Reading a nanobody interface with 2-hydroxychromene-2-carboxylate isomerase

The target, a gammaproteobacterial 2-hydroxychromene-2-carboxylate isomerase: MTSSIPKIIHYFDYKSPYAYLAQEEVFRLHVDTGQNVEWLPHTLDIPSFLGAAELDASGNDLIQTRNAHQWRRVKYSYMDCRREANRRGLTLRGPRKIFDSSVAHIGFLYAKQHGDFKNYHQLVFEQFWQRKLDIEDPTAIQSALQQSGIDANGFVKYLSRNGPDELRQIQQHAEASGVFGVPSYLIGDELFWGGEHIGHIRELSGLKPSGLELPGLKPPGLEQ

The starting nanobody: DVQLVESGGGLVQAGGSLRLSCAASGFIFSAYPMYWGRQAPGKGREWVSGIRAIRDRKAYASSVKGRFTISRDNAKNTLYLQMNNLKPEDTALYYCARKEPGSDPYGREYYWGQGTQVTVSS

Folding the sequences together gives this model.
């Protein structure tokens, strides 16, 4: 036996297609490291980055502030992630608006405090990217918690009281540690951003590569 | 039971202002995003504005942006719509709404109030 590396803090956002594609490898990493991964949500502020867009059910604009460059960057990100999803037989249907994932993230914190979050985490990612879950709707998230085997009677109250502050504190600590995007991994004081780093993280943990290569992170306008 | 009751509508001249209120009951108001919609005679219902419970975000249809302001008072369980510089095309029955729990994130299943009439004369 060798000493294990420090706990691996994994930051995710349910509305990130890259985080969706990474989740399988993160659970595998957790198992293979003897449960050495800690999951924390990090809610991306997409409108500050990519402009805002909201479409009705027919695809007509309700709100649109994105310029042509921002639209091209968004379209490329979904095309890139869809290629990987298709190769793996996963469903990845881009949402028709920018969702606020904070409610779903507070749902994750609730799940973590009241049971095993794995089923909730998988269910929310899968149903969101199948366009079957409104991650902004407190009742829908309460139902997802219940479907995941968690007693969700206290969720809406948690959402109205302590939940937002706890999420904010996690967000602040992540930003102070340099987190600017997801998926990311913090080990001690060293930050890794993007799924392409998980192979290196496995090597640091004394593990063999998993064989799954994840697409690199290419946030529009920030990454070169 | 979710109940939404609008008030504050009326007749106003073009360029005038009105403030609509929506009294909410039957749910934890502060936990839910809330919306305003409107329906002009002979037309379908259209989305006007929304306000989230978390991260203090507001959104507006392009036709009302800059003229209408959505707000909420969680202590009073009340949603507001301040409408300034009203135009005849703003004439409609105005509804407040909360999303009905359901399977379709893009669906139009909402709890709606009975509405309050706003009539803007030229």

The site combines helices and loops. Binder CDR1 lies against target Pro138, Val156 and Leu159, and CDR2 forms salt bridges with target Asp45 and Glu136. CDR3 covers target Arg96, Phe99 and the loop from Arg131 to Asp134. Numbering runs sequentially along each chain, not by an antibody scheme.

All structures and binding outcomes here are computed, and none is measured. Each mutant is made from and compared with the template, the best design so far.

Q: In CDR3, Ser103 grazes target Lys132, while Tyr106 hydrogen-bonds to the backbone of target Arg96 and rests against Arg96, Phe99 and Arg131. What do S103T and Y106L do together?

A: The mutant ranks worse and has no reliable pose. Leucine lacks tyrosine's ring and hydroxyl, a plausible cause, although the two mutations are not separated.

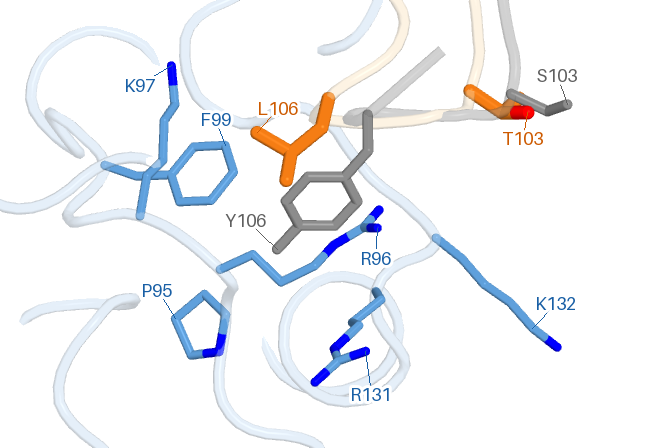
Y106L and S103T near target Arg96, Phe99 and Lys132, with old side chains gray, new ones orange and target residues blue. Throughout, dashed lines are the polar contacts of just the one model drawn; only those that persist from model to model count as bonds in the text.

Q: Glu100 in CDR3 has no lasting target contact. What if E100R accompanies Y106R, which replaces that same tyrosine?

A: Predicted affinity is far lower, and the binder cannot be placed with confidence. Both mutations make CDR3 more positive, which may be unwelcome near target Arg96 and Arg131.

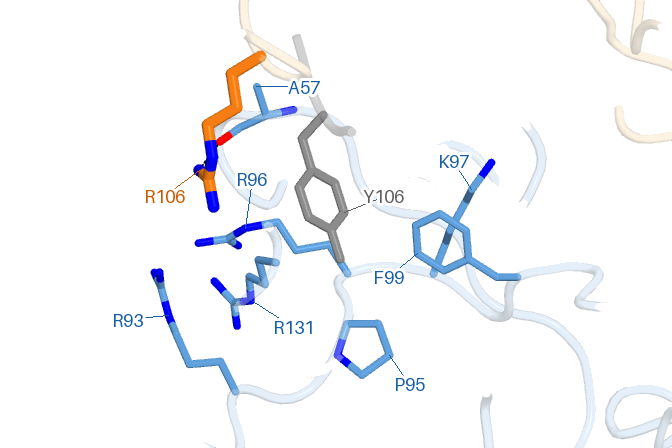
Y106R beside target Arg96, Phe99 and Arg131.

Q: Asp104, also in CDR3, makes no consistent contact with the target. How does D104G fare?

A: It is predicted to be beneficial and becomes the template. The pose shifts, and Gly104 brushes target Asp134. Glycine may let the loop bend more freely, or help by removing a negative charge near that aspartate.

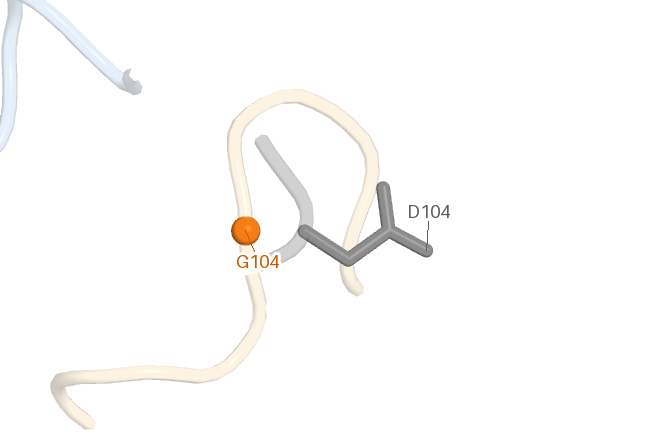
D104G, with no target residue close enough to be drawn.

Q: Pro105 in CDR3 nestles against target Phe99 and the stretch from Arg131 to Asp134. What follows from P105R?

A: The modelled interaction gets much weaker, with no dependable pose. A compact ring that restrains the backbone probably fits here better than a long, charged side chain.

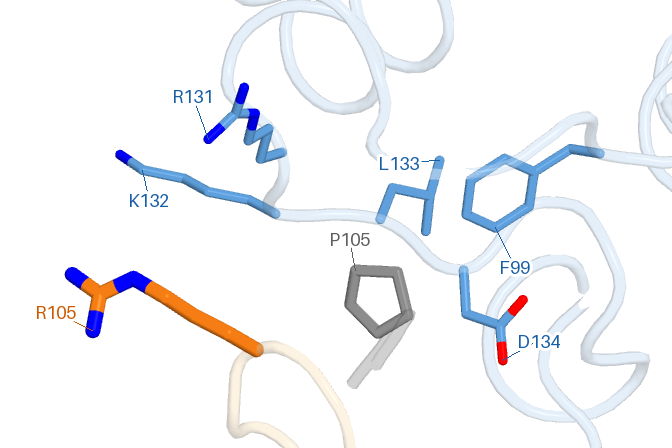
P105R laid onto the earlier design's pose, with target Phe99 and Arg131 to Asp134.

Q: Tyr32 in CDR1 leans on target Pro138 and hydrogen-bonds to Thr139. What is the effect of Y32R?

A: It ranks far worse. Yet Arg32 keeps both contacts and adds a salt bridge to target Asp137, which also gains a hydrogen bond from the backbone of binder Gly102. The contacts do not explain the drop.

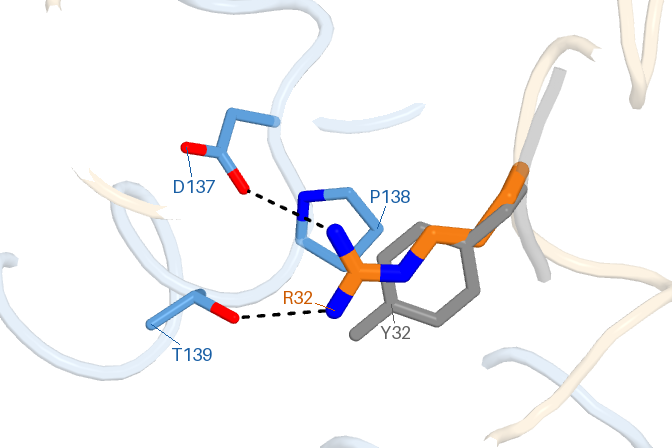
Y32R with target Asp137, Pro138 and Thr139.

Q: Ser30 in CDR1 just reaches target Ser160, as binder Gly104 does target Asp134. How do S30V and G104D compare with the template?

A: The pair is predicted to be strongly deleterious, and its pose is uncertain. Undoing the earlier glycine gain probably contributes, but valine's share is unknown.

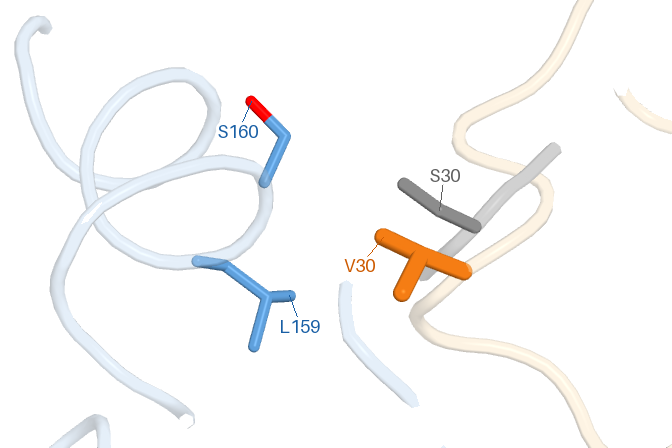
S30V near target Leu159 and Ser160.

Q: Tyr110 in CDR3 lightly touches target Ala57 and Ser58. What happens with Y110S?

A: Predicted affinity is much lower, and no trustworthy pose emerges. Such faint contacts hardly account for this, so the ring may instead support the shape of CDR3.

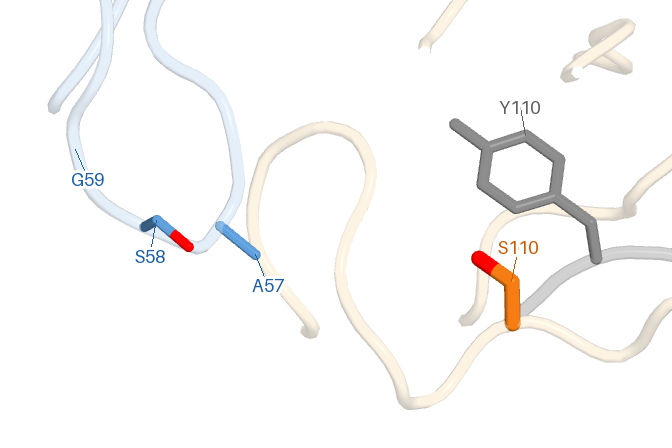
Y110S with target Ala57, Ser58 and Gly59.

Q: Ala31 in CDR1 sits against target Leu159. What does A31I do?

A: The modelled interaction gets much stronger, and this mutant becomes the template. Ile31 contacts target Pro138 and Ser160 as well as Leu159, suggesting that it fills a largely nonpolar patch more fully than alanine. Elsewhere, binder Trp47 gains contacts with target Ser58 and Gly59, while binder Tyr32 loses its hydrogen bond to target Thr139.

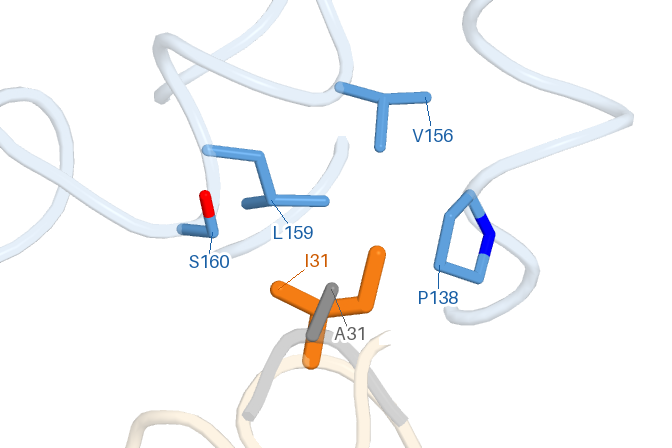
A31I among target Pro138, Val156, Leu159 and Ser160.

Q: Binder Ile31 now spans target Pro138, Leu159 and Ser160, and binder Gly104 still skims target Asp134. What about I31M with G104D?

A: This mutant ranks far worse and lacks a convincing pose. Flexible methionine may fit less snugly than branched isoleucine, but the returning aspartate could also be responsible.

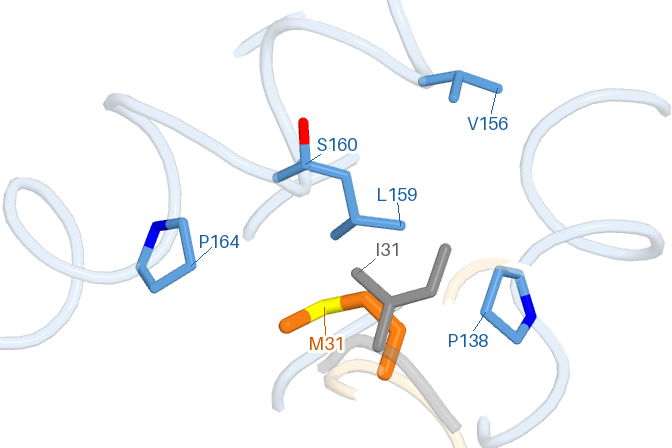
I31M with target Pro138, Leu159, Ser160 and Pro164.

Q: Arg55 in CDR2 forms a salt bridge with target Asp45, hydrogen-bonds to the Thr43 backbone and lies against Thr43 and Asp100. Binder Ser30 grazes target Ser160. What comes of S30G with R55Y?

A: The pair is predicted to be neutral, so the template stays. Gly30 has no stable contact, while Tyr55 meets target Thr43 and Ser102 and hydrogen-bonds to Gln171. The backbone of binder Ile54 gains a hydrogen bond to target Arg168, but contacts with target Ile98, Ala53 and Ser58 are lost. Gains and losses may cancel.

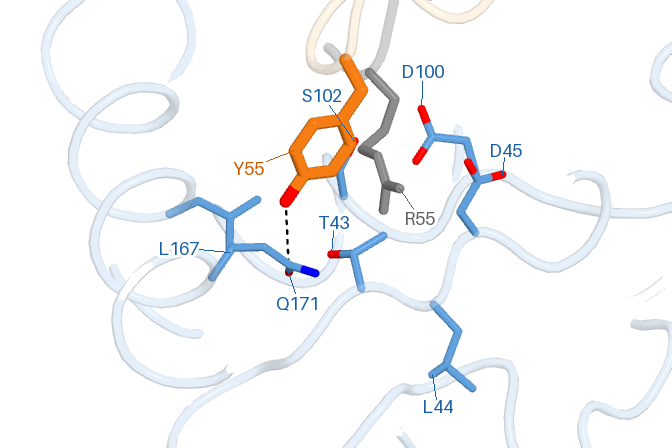
R55Y near target Thr43, Asp45, Ser102 and Gln171.

Q: Arg52 in CDR2 makes salt bridges with target Asp61 and Glu136, hydrogen-bonds to the Ile98 backbone and rests on Asp100. How does R52I rank?

A: It ranks about the same and is not kept. Ile52 retains only target Asp100, the pose shifts, and binder Trp47 leaves target Ser58 and Gly59. The salt bridges may yield little net benefit, perhaps because charged groups must shed water to pair.

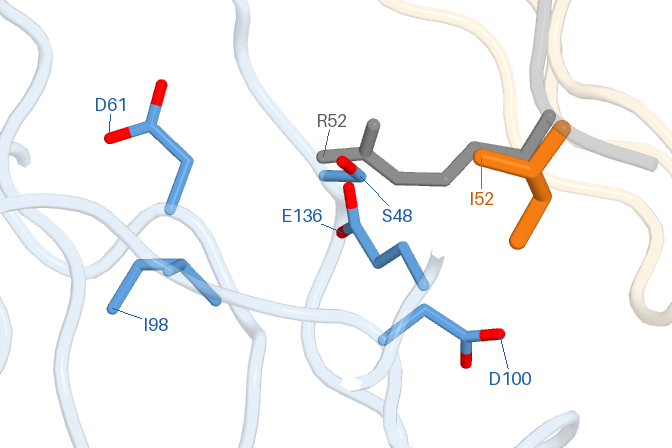
R52I with target Asp61, Ile98, Asp100 and Glu136.

Q: Gly50 in CDR2 has a glancing contact with target Leu55. What does G50D change?

A: Predicted affinity is essentially unchanged, and the template stands. Asp50 lies near the like charge of target Glu54, and binder Trp47 trades target Ser58 and Gly59 for Ile63. This part of the interface seems adaptable.

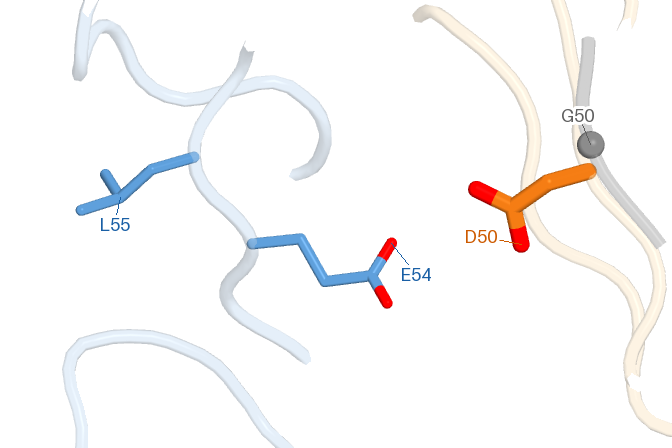
G50D beside target Glu54 and Leu55.

Q: Binder Tyr32 now contacts only target Pro138. What is the result of Y32H?

A: It is predicted to be deleterious. His32 still meets that proline, but binder Arg52 loses its hydrogen bond to target Ile98, and binder Arg55 leaves target Asp100. A smaller, more polar ring may seat the binder less well.

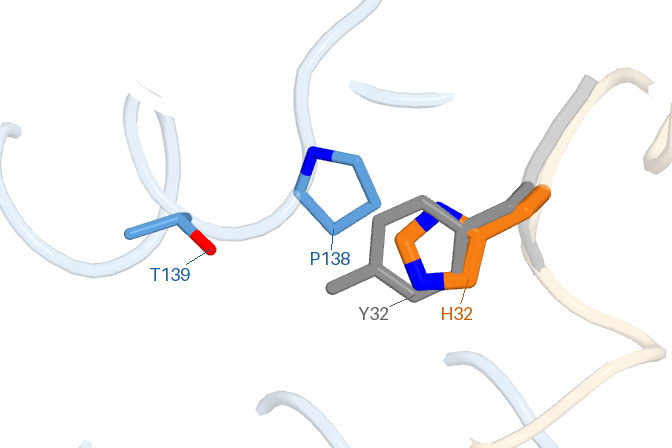
Y32H with target Pro138 and Thr139.

Q: Ala59 in CDR2 lies against target Ala53 and Leu55. How does A59L fare?

A: The modelled interaction is about as strong as before, and the template is retained. Leu59 only skims target Ala53, Glu54 and Leu55, and binder Tyr60 loses its backbone hydrogen bond with target Leu55. Extra bulk apparently buys no closer fit.

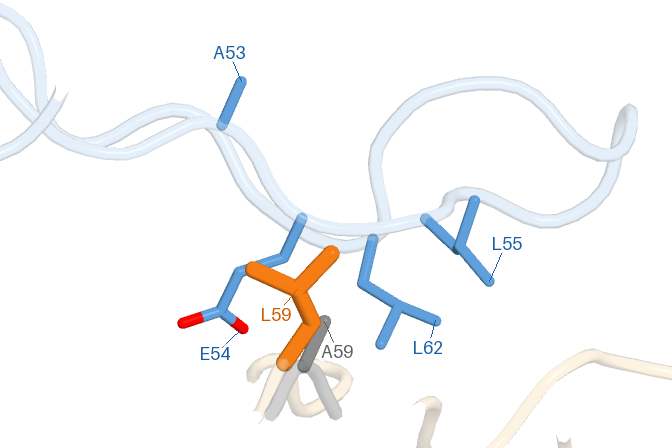
A59L near target Ala53, Glu54, Leu55 and Leu62.

Q: Binder Tyr106 still hydrogen-bonds to the backbone of target Arg96 and contacts Arg96, Phe99 and Arg131. What does Y106V do alone?

A: It ranks far worse, with no credible pose. This isolates the position: valine is probably too short to cover that surface, and its side chain cannot hydrogen-bond. All three replacements tried lack the phenol ring.

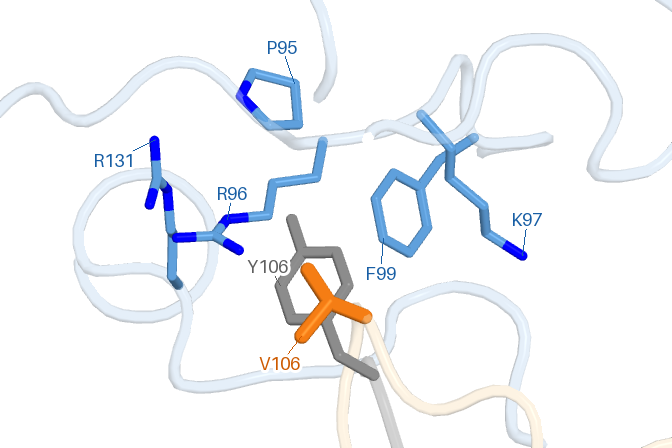
Y106V with target Arg96, Phe99 and Arg131.

Q: Binder Ser30 brushes target Ser160, and binder Arg55 engages target Thr43, Asp45 and Asp100. What happens with S30V and R55L?

A: Predicted affinity is lower. Val30 settles on target Ser160, and Leu55 meets target Thr43 and Arg168 without arginine's salt bridge or hydrogen bond. Binder Trp47, Ile54 and Arg57 gain contacts, while binder Tyr60 loses its backbone bond to target Leu55. Position 55 may prefer a hydrogen-bonding side chain, as arginine and tyrosine both are, but valine could share the blame.

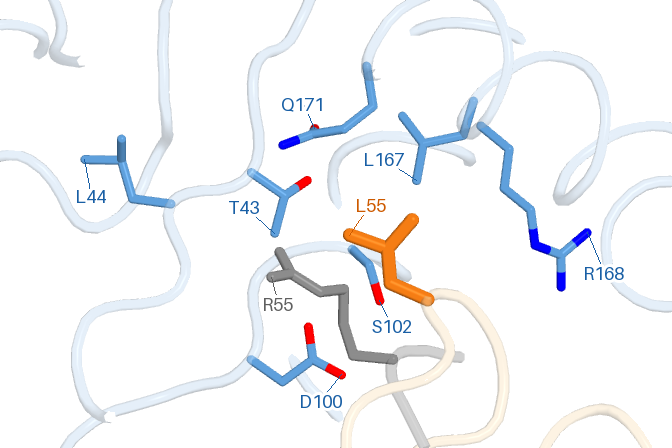
R55L near target Thr43, Asp100 and Arg168.

Q: Arg57 in CDR2 forms a salt bridge with target Asp45, and Pro101 in CDR3 just reaches target Asp137 and Thr139. What do R57K and P101S do?

A: The mutant ranks better and becomes the template. Lys57 keeps the salt bridge and adds contact with target Leu50, while Ser101 rests on target Thr139 and hydrogen-bonds to it. Binder Arg55 gains a hydrogen bond to the backbone of target Leu44 but nears the positive Lys15, and binder Trp47 leaves target Ser58 and Gly59. The new packing, the new hydrogen bonds or both may explain the gain.

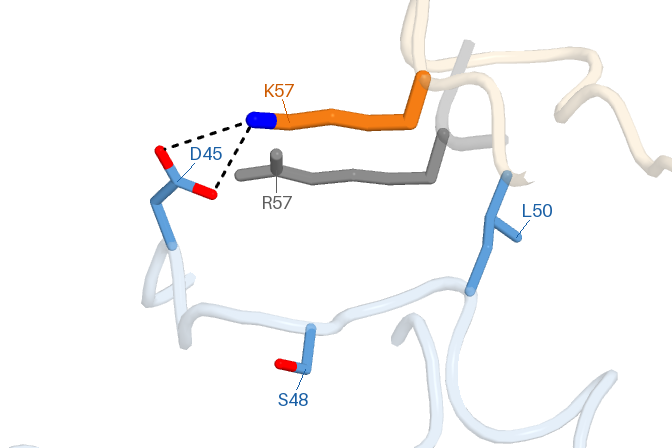
R57K with target Asp45, Ser48 and Leu50.

The best design overall carries A31I, R57K, P101S and D104G. It ranks far better than the start, and its interface is predicted with confidence.

Its sequence: DVQLVESGGGLVQAGGSLRLSCAASGFIFSIYPMYWGRQAPGKGREWVSGIRAIRDKKAYASSVKGRFTISRDNAKNTLYLQMNNLKPEDTALYYCARKESGSGPYGREYYWGQGTQVTVSS

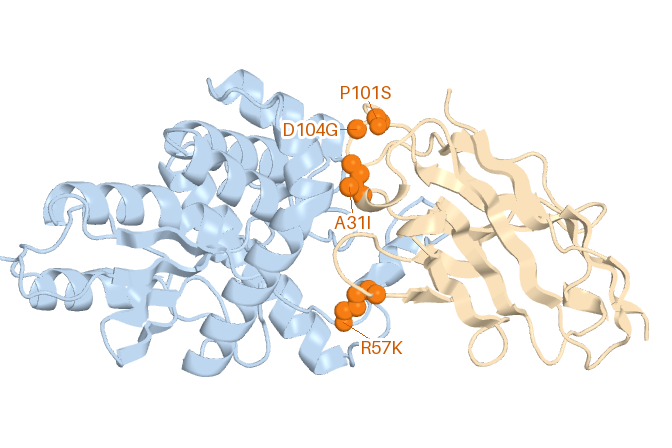
The whole final complex, with the target pale blue, the binder pale orange and side chains that differ from the start as orange spheres.

Against this target, the predictions favor a closely fitted CDR3. They want Pro105 against target Phe99 and Lys132 to Asp134, and Tyr106 covering target Arg96, Phe99 and Arg131 while hydrogen-bonding to the Arg96 backbone. Glycine is preferred to aspartate at binder position 104, and tyrosine to serine at 110. In CDR1 they favor branched, nonpolar Ile31 on target Pro138 and Leu159, with the ring of binder Tyr32 alongside.

Polar contacts surround this packing. Binder Lys57, paired with target Asp45, and binder Ser101, bonded to target Thr139, are favored as a pair, and binder position 55 may need a hydrogen-bonding side chain. Binder Ile54 on target Ile106, Leu159 and Pro164, and binder Lys99 opposite target Asp134, also belong to the modelled interface, though neither is tested. Binder positions 50, 52 and 59 each tolerate the one replacement tried.

The predictions argue against replacing binder tyrosines 32, 106 and 110 with the smaller residues tried, and against arginine at binder positions 32, 105 and probably 106, even where it offers a new salt bridge.